The target, a GreA/GreB N-terminal domain-containing transcription elongation protein from Candidatus Amesbacteria (possibly a single domain of it): MKISQLEEKLAELRGQLQRLETEEAEKIRRKRMLADMGDDFRENEGAKMVMEDHNLLHMRIFKLKKEIYEIKKALAAARGYNP

The starting binder, a nanobody of 126 residues: QVQLVESGGGLVQPGGSLRLSCAASGSIIDVFDMGWYRQAPGKQRELVAHISDRGTINYADSVKGRFTISRDNAKNTVYLQMNSLKPEDTAVYYCNEVPFEVIYSGSWSASAPDSWGQGTQVTVSS

Computed backbone of the complex, before any changes:
């Protein structure tokens, strides 16, 4: 893969990561709001779904960060960096 | 070939300060998470300071509040300002990228990349 193609892919993945991390911050805010409403609210089905969505989003962020790192290594190698 | 060259080490008294530099020969320090590691005689190399590609900074507990990592992308250089130095900070200091495995695990004792510069010796002694 050419350097320019790797740079474009890296920029695309970073954009995806930024969007997911923004979504994660919003879910953390909702989780804190639910905690402020008390224990009964936290135990309902809506609160469980918010917590489960946050865990799935965290896994997607992890996988994306791993993919980004692989592209970074490929880009460094294409630029002549050979660790 | 891109290489990382550490400099700025020396002999200082306890409580003294040093500023380490890590110069890269290519444009890689803004692509990777970068870190300072140290290795004392007979010990494993450990990560002591970490700066992400987006500028997020973390430190090992043993140096928190005394060490400051920074990065100048225009100069392809990473710095470590070390203040309030203690004899236990005596080590060879290295810079390198911080691999995903270290970042993911959150382990500051994990071994890092396959290749290293010569490092720079820091000795804190009366």
């Amino acid at each position: 893969m050419k350097i320019s193609q790797l740079e474009e892919k890296l920029a695309e993945l970073r954009g995806q990561l930024q969007r997911l991390e923004t979504e994660e911050a919003e879910k953390i805010r909702r989780k804190r709001m639910l905690a402020d409403m008390g224990d009964d609210f936290r135990e309902n089905e809506g609160a469980k779904m918010v917590m489960e969505d946050h865990n799935l989003l965290h896994m997607r962020i992890f996988k994306l960060k791993k993919e980004i790192y692989e592209i970074k290594k490929a880009l460094a190698a294409a630029r002549g960096y050979n660790p | 070939q891109v290489q990382l060259v550490e400099s700025g080490g020396g002999l200082v008294q306890p409580g003294g300060s040093l500023r380490l530099s890590c110069a890269a020969s290519g444009s890689i320090i803004d692509v990777f998470d970068m870190g300072w590691y140290r290795q004392a005689p007979g010990k494993q190399r450990e990560l002591v300071a970490h700066i992400s590609d987006r500028g997020t900074i973390n430190y090992a507990d043993s140096v928190k509040g005394r060490f400051t990592i920074s990065r100048d992308n225009a100069k392809n250089t990473v710095y470590l300002q070390m203040n309030s130095l203690k004899p236990e900070d005596t080590a060879v200091y290295y810079c390198n990228e911080v691999p995903f495995e270290v970042i993911y695990s959150g382990s500051w004792s994990a071994s890092a990349p396959d290749s290293w510069g010569q490092g720079t010796q820091v000795t804190v002694s009366s």

The site was a largely helical surface of the target, running from His58 to Arg79 and into the tail from Gly80 to Pro83, with Leu10, Arg14 and Glu24 alongside. It mixed lysines and arginines with aromatic and aliphatic side chains. Residues are numbered sequentially along each chain, not by an antibody scheme.

All structures and binding effects here were computed, not measured. Each trial was compared with the baseline, the best design up to that point. The first baseline was the starting nanobody, which the model could not place reliably on the target.

## Trial 1: Glu97Met

Replacing Glu97 in the binder's CDR3 with methionine left predicted binding about the same. Neither version settled into a trustworthy position, so there were no contacts to compare. The starting design remained the baseline.

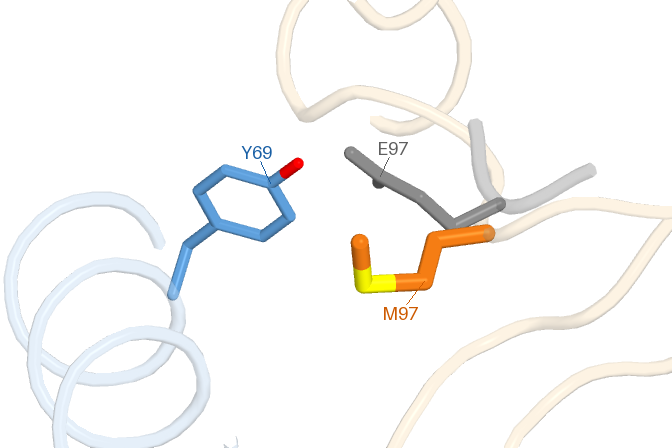
Glu97Met near target Tyr69, with the old side chain in gray, the new one in orange and the target's residues in blue. The close-ups each come from a single predicted structure, whose polar contacts are dashed; the description keeps to bonds found in a majority of the models.

## Trial 2: Gly26Asn

Gly26Asn, in CDR1, was predicted to boost binding greatly. The nanobody now had a defined position, in which Asn26 hydrogen-bonded to the backbone of target Arg79 and rested against target Tyr81. Glycine has no side chain to offer, so the new amide may have helped the loop catch the end of the helix. Asn26 was carried forward.

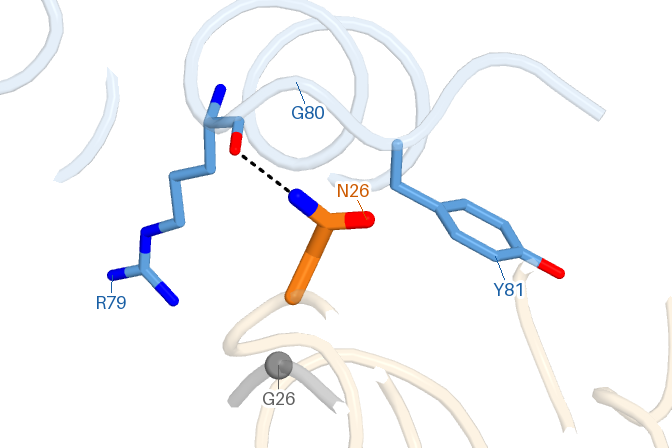
Gly26Asn beside target Arg79, Gly80 and Tyr81.

## Trial 3: Ile28Tyr/Glu97Met

Together, Ile28Tyr and Glu97Met were expected to enhance affinity. In CDR1, Ile28 had touched target Ala76 and Tyr81. Tyr28 lay against Gly80 and Tyr81 and hydrogen-bonded to the backbone of Asn82, something isoleucine's side chain cannot do. Met97 kept the glutamate's contact with target Tyr69 but gave up its hydrogen bond.

The nanobody also shifted: its Asn26 and Ser27 lost their hydrogen bonds to target Arg79, and its Phe32 left target Tyr81. This trial could not apportion the gain between the replacements, and both entered the baseline.

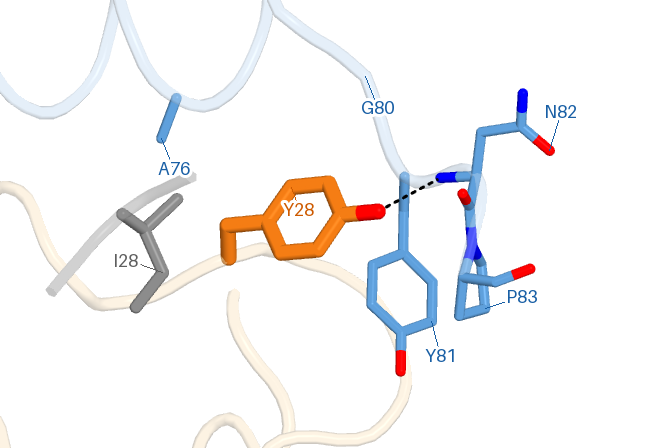
Ile28Tyr among target Ala76, Gly80, Tyr81, Asn82 and Pro83.

## Trial 4: Asn26Asp

The Asn26Asp variant underperformed in silico and was dropped. Asn26 had only grazed target Tyr81, and the aspartate found no lasting partner. The binder's Tyr28 also lost its hydrogen bond to the Asn82 backbone, suggesting that position 26 influenced how the rest of CDR1 met the tail.

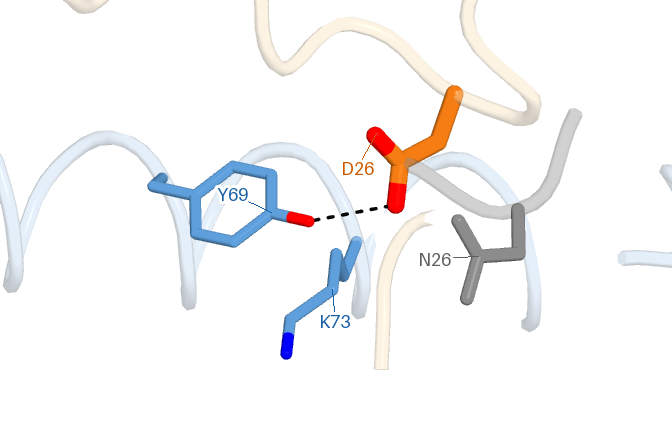
Asn26Asp with target Tyr69 and Lys73, the old binder laid onto the new pose.

## Trial 5: Glu101Arg

With Glu101Arg in CDR3, the nanobody was far less likely to bind, by the model. Glu101 had made only a glancing contact with target Lys65, yet the arginine variant could not be placed reliably. A positive charge near that lysine was plausibly repelled. The baseline kept its glutamate.

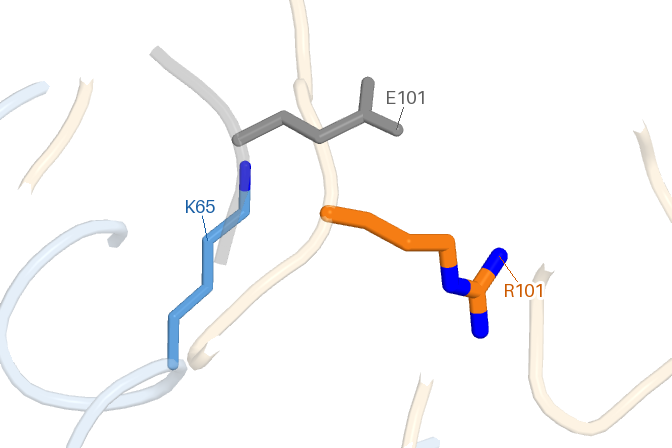
Glu101Arg near target Lys65, with the variant laid onto the earlier design's pose.

## Trial 6: Asn26Ile/Pro99Phe

Asn26Ile/Pro99Phe was predicted to destabilize the complex severely. Asn26 had brushed target Tyr81, and Pro99, in CDR3, had sat against target Tyr69. The variant had no well-defined position. Losing either the polar amide or the proline's backbone restraint could have been responsible, and neither replacement was kept.

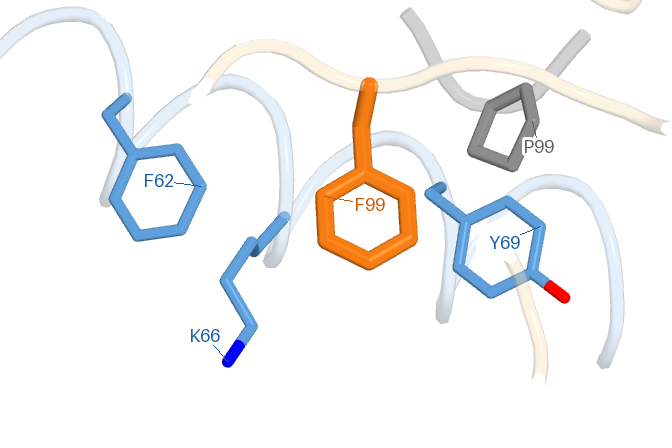
Pro99Phe beside target Phe62, Lys66 and Tyr69.

## Trial 7: Met97Glu/Phe100Asp

The CDR3 pair Met97Glu/Phe100Asp was expected to reduce affinity sharply. Met97 had contacted target Tyr69, while Phe100 had lain across Phe62, Lys65 and Lys66. With both hydrophobic side chains turned into acids, the model found no convincing arrangement. The pair was discarded, with no way to tell from this trial which replacement was at fault.

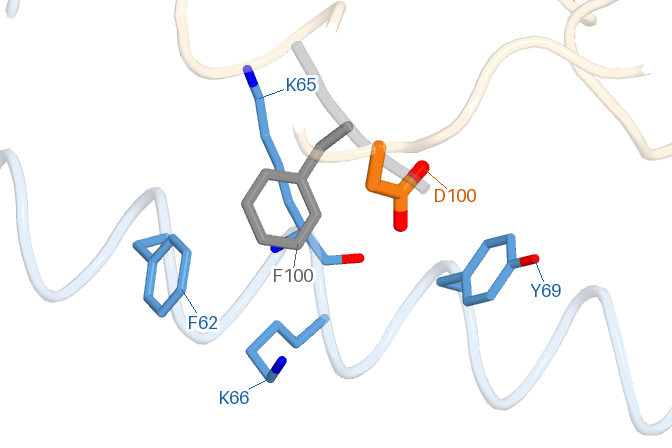
Phe100Asp with target Phe62, Lys65, Lys66 and Tyr69.

## Trial 8: Asp53Pro

Asp53Pro, in CDR2, was predicted to diminish binding drastically. Asp53 had formed salt bridges with target Arg14 and Lys72, linking separate helical stretches, and the variant lost its defined position. Proline removed the charge and may also have distorted the loop. Asp53 stayed.

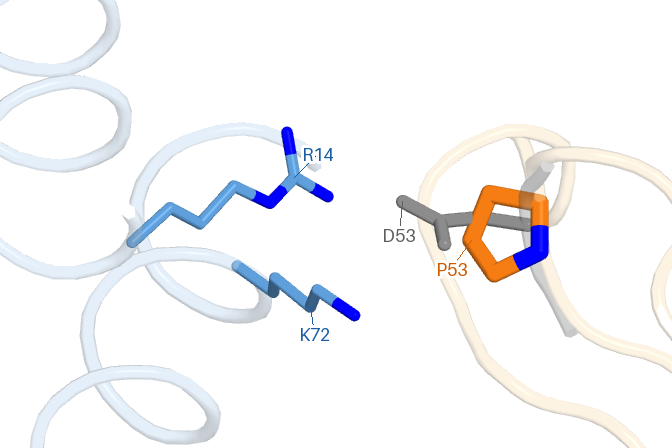
Asp53Pro near target Arg14 and Lys72, with the variant laid onto the earlier design's pose.

## Trial 9: Tyr28Ile

Reverting Tyr28 to isoleucine made a design that underperformed badly in silico and was set aside. The tyrosine had contacted target Gly80 and Tyr81 and bonded to the Asn82 backbone; without it, the placement became uncertain.

This variant was also the trial 2 design plus Met97. That earlier design had a defined position, so methionine alone did not explain the gain in trial 3, which apparently required Tyr28.

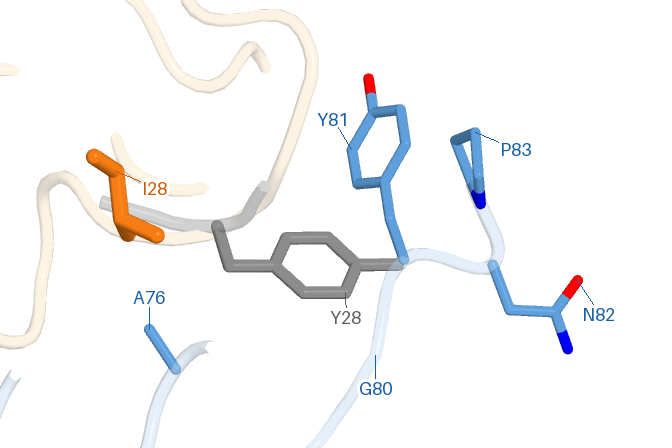
Tyr28Ile near target Ala76, Gly80, Tyr81 and Asn82, with the variant laid onto the earlier design's pose.

## Trial 10: Ser27Leu

A large loss of affinity was expected from Ser27Leu. Ser27, in CDR1, had only skimmed target Ala76 and Tyr81, so its contacts did little to explain why the variant lacked a reliable position. The larger, nonpolar leucine may have crowded the loop or altered its shape. The serine was retained.

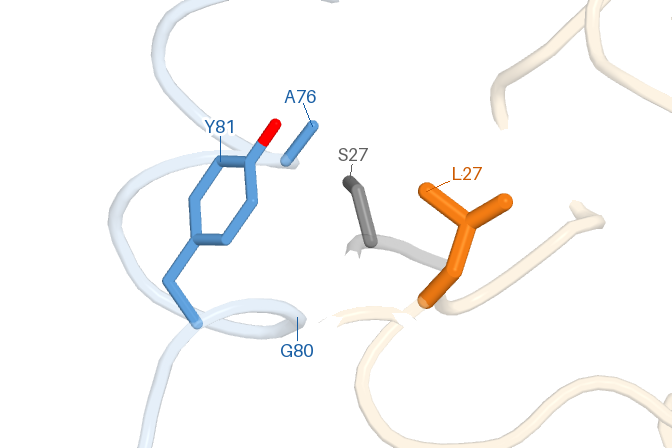
Ser27Leu beside target Ala76, Gly80 and Tyr81.

## Trial 11: Tyr28Leu

Tyr28Leu left the binder much less likely to bind, by the model. As with isoleucine, no dependable arrangement replaced the tyrosine's contacts with target Gly80, Tyr81 and Asn82. Hydrophobicity alone seemed insufficient here, and the tail probably favored the ring, its hydroxyl or both. The baseline kept Tyr28.

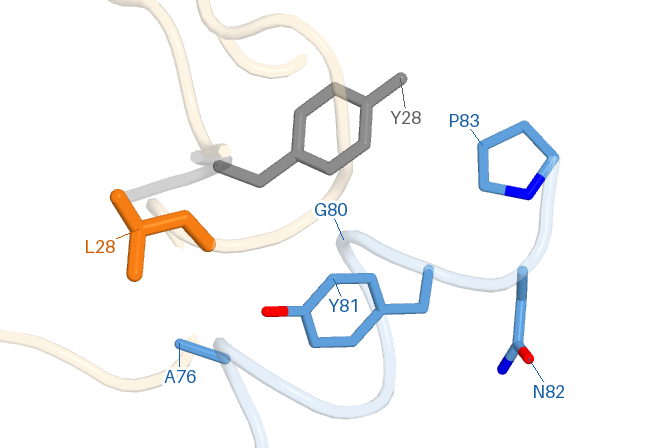
Tyr28Leu among target Ala76, Gly80, Tyr81, Asn82 and Pro83.

## Trial 12: Ser27Tyr/Asp53Ile

Combining Ser27Tyr with Asp53Ile was predicted to destabilize the complex greatly. The first put a bulky ring where serine had lightly touched target Ala76 and Tyr81, and the second removed the acid that paired with Arg14 and Lys72. The variant could not be positioned with confidence and was dropped. Both positions had already proved sensitive, so either replacement might have sufficed.

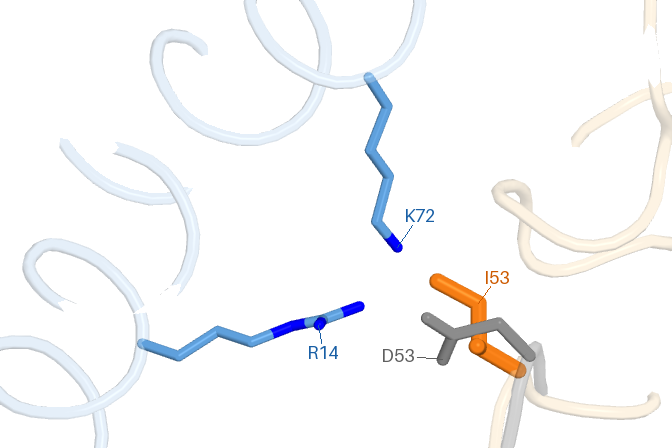
Asp53Ile near target Arg14 and Lys72, with the variant laid onto the earlier design's pose.

## Trial 13: Phe32Trp

Phe32Trp, in CDR1, underperformed by a wide margin in silico. Tryptophan touched the same target residues as phenylalanine: Tyr69, Lys72, Lys73 and Ala76. Elsewhere, the binder's Arg54 gained contact with target Arg14 and its Phe100 with Tyr69, while its Val31 stopped packing against Lys72 and its Pro99 left Tyr69.

These exchanges did not clearly explain so large a drop, though the bigger ring may have nudged its neighbors into a poorer fit. Phe32 stayed.

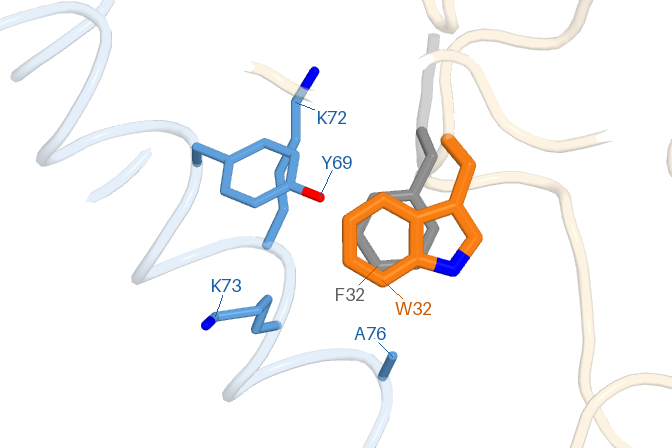
Phe32Trp against target Tyr69, Lys72, Lys73 and Ala76.

## Trial 14: Asp53Tyr

For Asp53Tyr, the model predicted greatly diminished binding. Tyrosine could not reproduce the salt bridges to target Arg14 and Lys72, and the nanobody's position became uncertain. Proline, isoleucine and tyrosine differ widely in shape but all lack a negative charge, making its loss the simplest shared explanation. The baseline was unchanged.

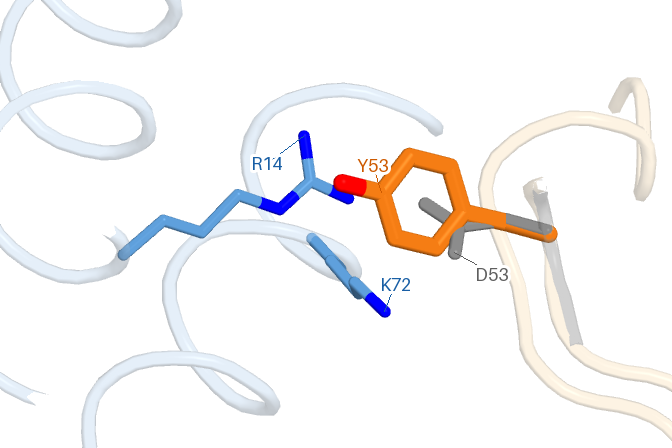
Asp53Tyr near target Arg14 and Lys72, with the variant laid onto the earlier design's pose.

## Trial 15: Phe32Met/Asp53Tyr

Phe32Met/Asp53Tyr was expected to reduce affinity steeply. It removed both the ring lying against target Tyr69, Lys72, Lys73 and Ala76 and the acid bridging Arg14 and Lys72, leaving no credible placement. Asp53Tyr had done as much alone, so the trial showed only that Met32 did not rescue it. Neither was adopted.

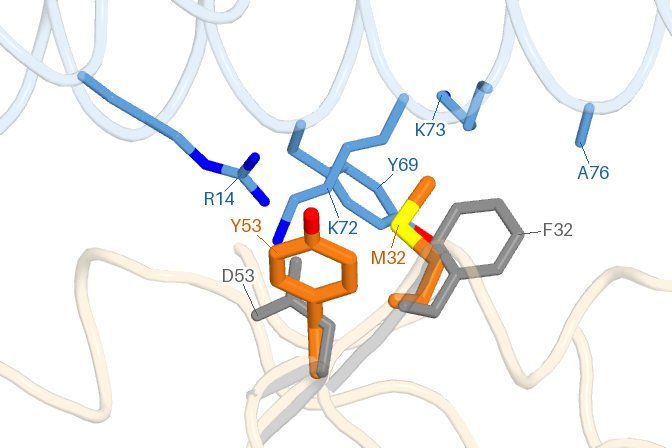
Phe32Met/Asp53Tyr near target Arg14, Tyr69, Lys72, Lys73 and Ala76, with the variant laid onto the earlier design's pose.

## Trial 16: Phe100Asp

On its own, Phe100Asp outperformed the baseline in silico and was carried forward. Phe100 had rested on target Phe62, Lys65 and Lys66. Asp100 instead contacted Lys65, Tyr69 and Lys72, forming a salt bridge with Lys72. Farther along CDR3, the binder's Tyr104 gained hydrogen bonds to target Glu24 and His58, and packed against Glu24. The benefit probably came from both the charge pairing and the resettled loop.

Trial 7 differed from this variant only in having glutamate at position 97. Alongside Asp100, then, methionine was strongly preferred, perhaps because another nearby acid disturbed the loop.

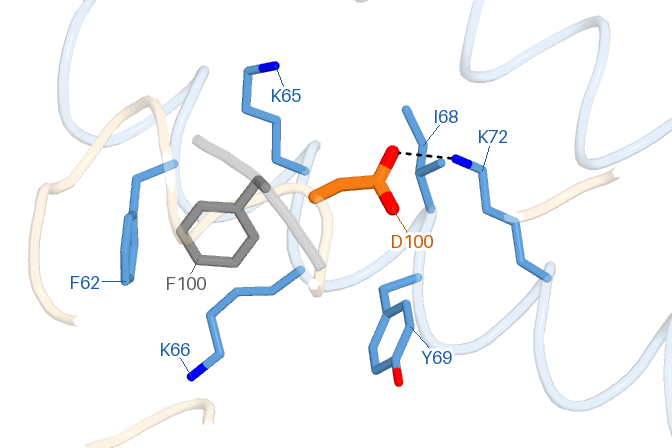
Phe100Asp with target Phe62, Lys65, Lys66, Ile68, Tyr69 and Lys72.

## Trial 17: Asn26Arg/Glu101Ile

The model judged Asn26Arg/Glu101Ile far less likely to bind. Asn26 had been in slight contact with target Tyr81, while Glu101 now lay against Phe62 and Lys66. The variant had no reliable position. Both replacements made the binder more positive opposite a basic surface, a plausible cause, though their effects could not be separated. Neither was kept.

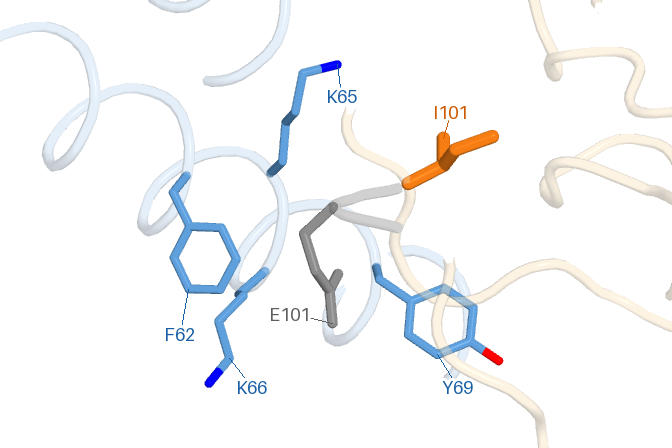
Glu101Ile near target Phe62, Lys65, Lys66 and Tyr69, with the variant laid onto the earlier design's pose.

## What the predictions favor

The best design came from trial 16 and carried Gly26Asn/Ile28Tyr/Glu97Met/Phe100Asp. It far outperformed the start in silico, although its predicted interface was only moderately confident.

Its sequence: QVQLVESGGGLVQPGGSLRLSCAASNSYIDVFDMGWYRQAPGKQRELVAHISDRGTINYADSVKGRFTISRDNAKNTVYLQMNSLKPEDTAVYYCNMVPDEVIYSGSWSASAPDSWGQGTQVTVSS

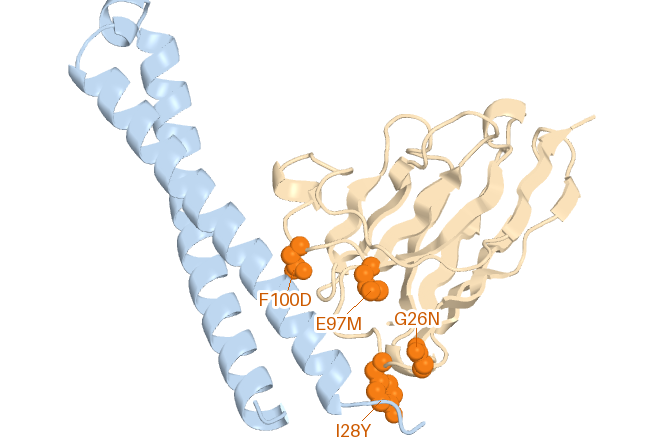
The final complex, with the target in pale blue, the binder in pale orange and side chains that differ from the start as orange spheres.

The predictions favored acids facing the target's basic residues. Target Lys72 was the hub, forming salt bridges with binder Asp33, Asp53 and Asp100 and a hydrogen bond with the Val31 backbone. Asp53 also reached target Arg14, and binder Asp30 paired with Arg79. Asp30 and Asp33 were never varied, so their importance rested on contacts alone.

Around those charges, the model favored well-fitted rings and nonpolar side chains. Binder Phe32, Met97 and Pro99 gathered around target Tyr69, with Met97 helpful in the company of Tyr28 and Asp100. Tyrosines held both ends of the site: Tyr28 lay against target Arg79 and Tyr81 and bonded to the Asn82 backbone, while Tyr104 bonded to Glu24 and His58 and covered Ile61, Phe62 and Lys65.

The predictions argued against removing the acid at binder position 53, reversing the charge at 101, using an aliphatic residue at 28, enlarging Phe32 to tryptophan or pairing Glu97 with Asp100. They also favored keeping the small, neutral, polar Asn26 and Ser27, which mattered more than their light contacts suggested.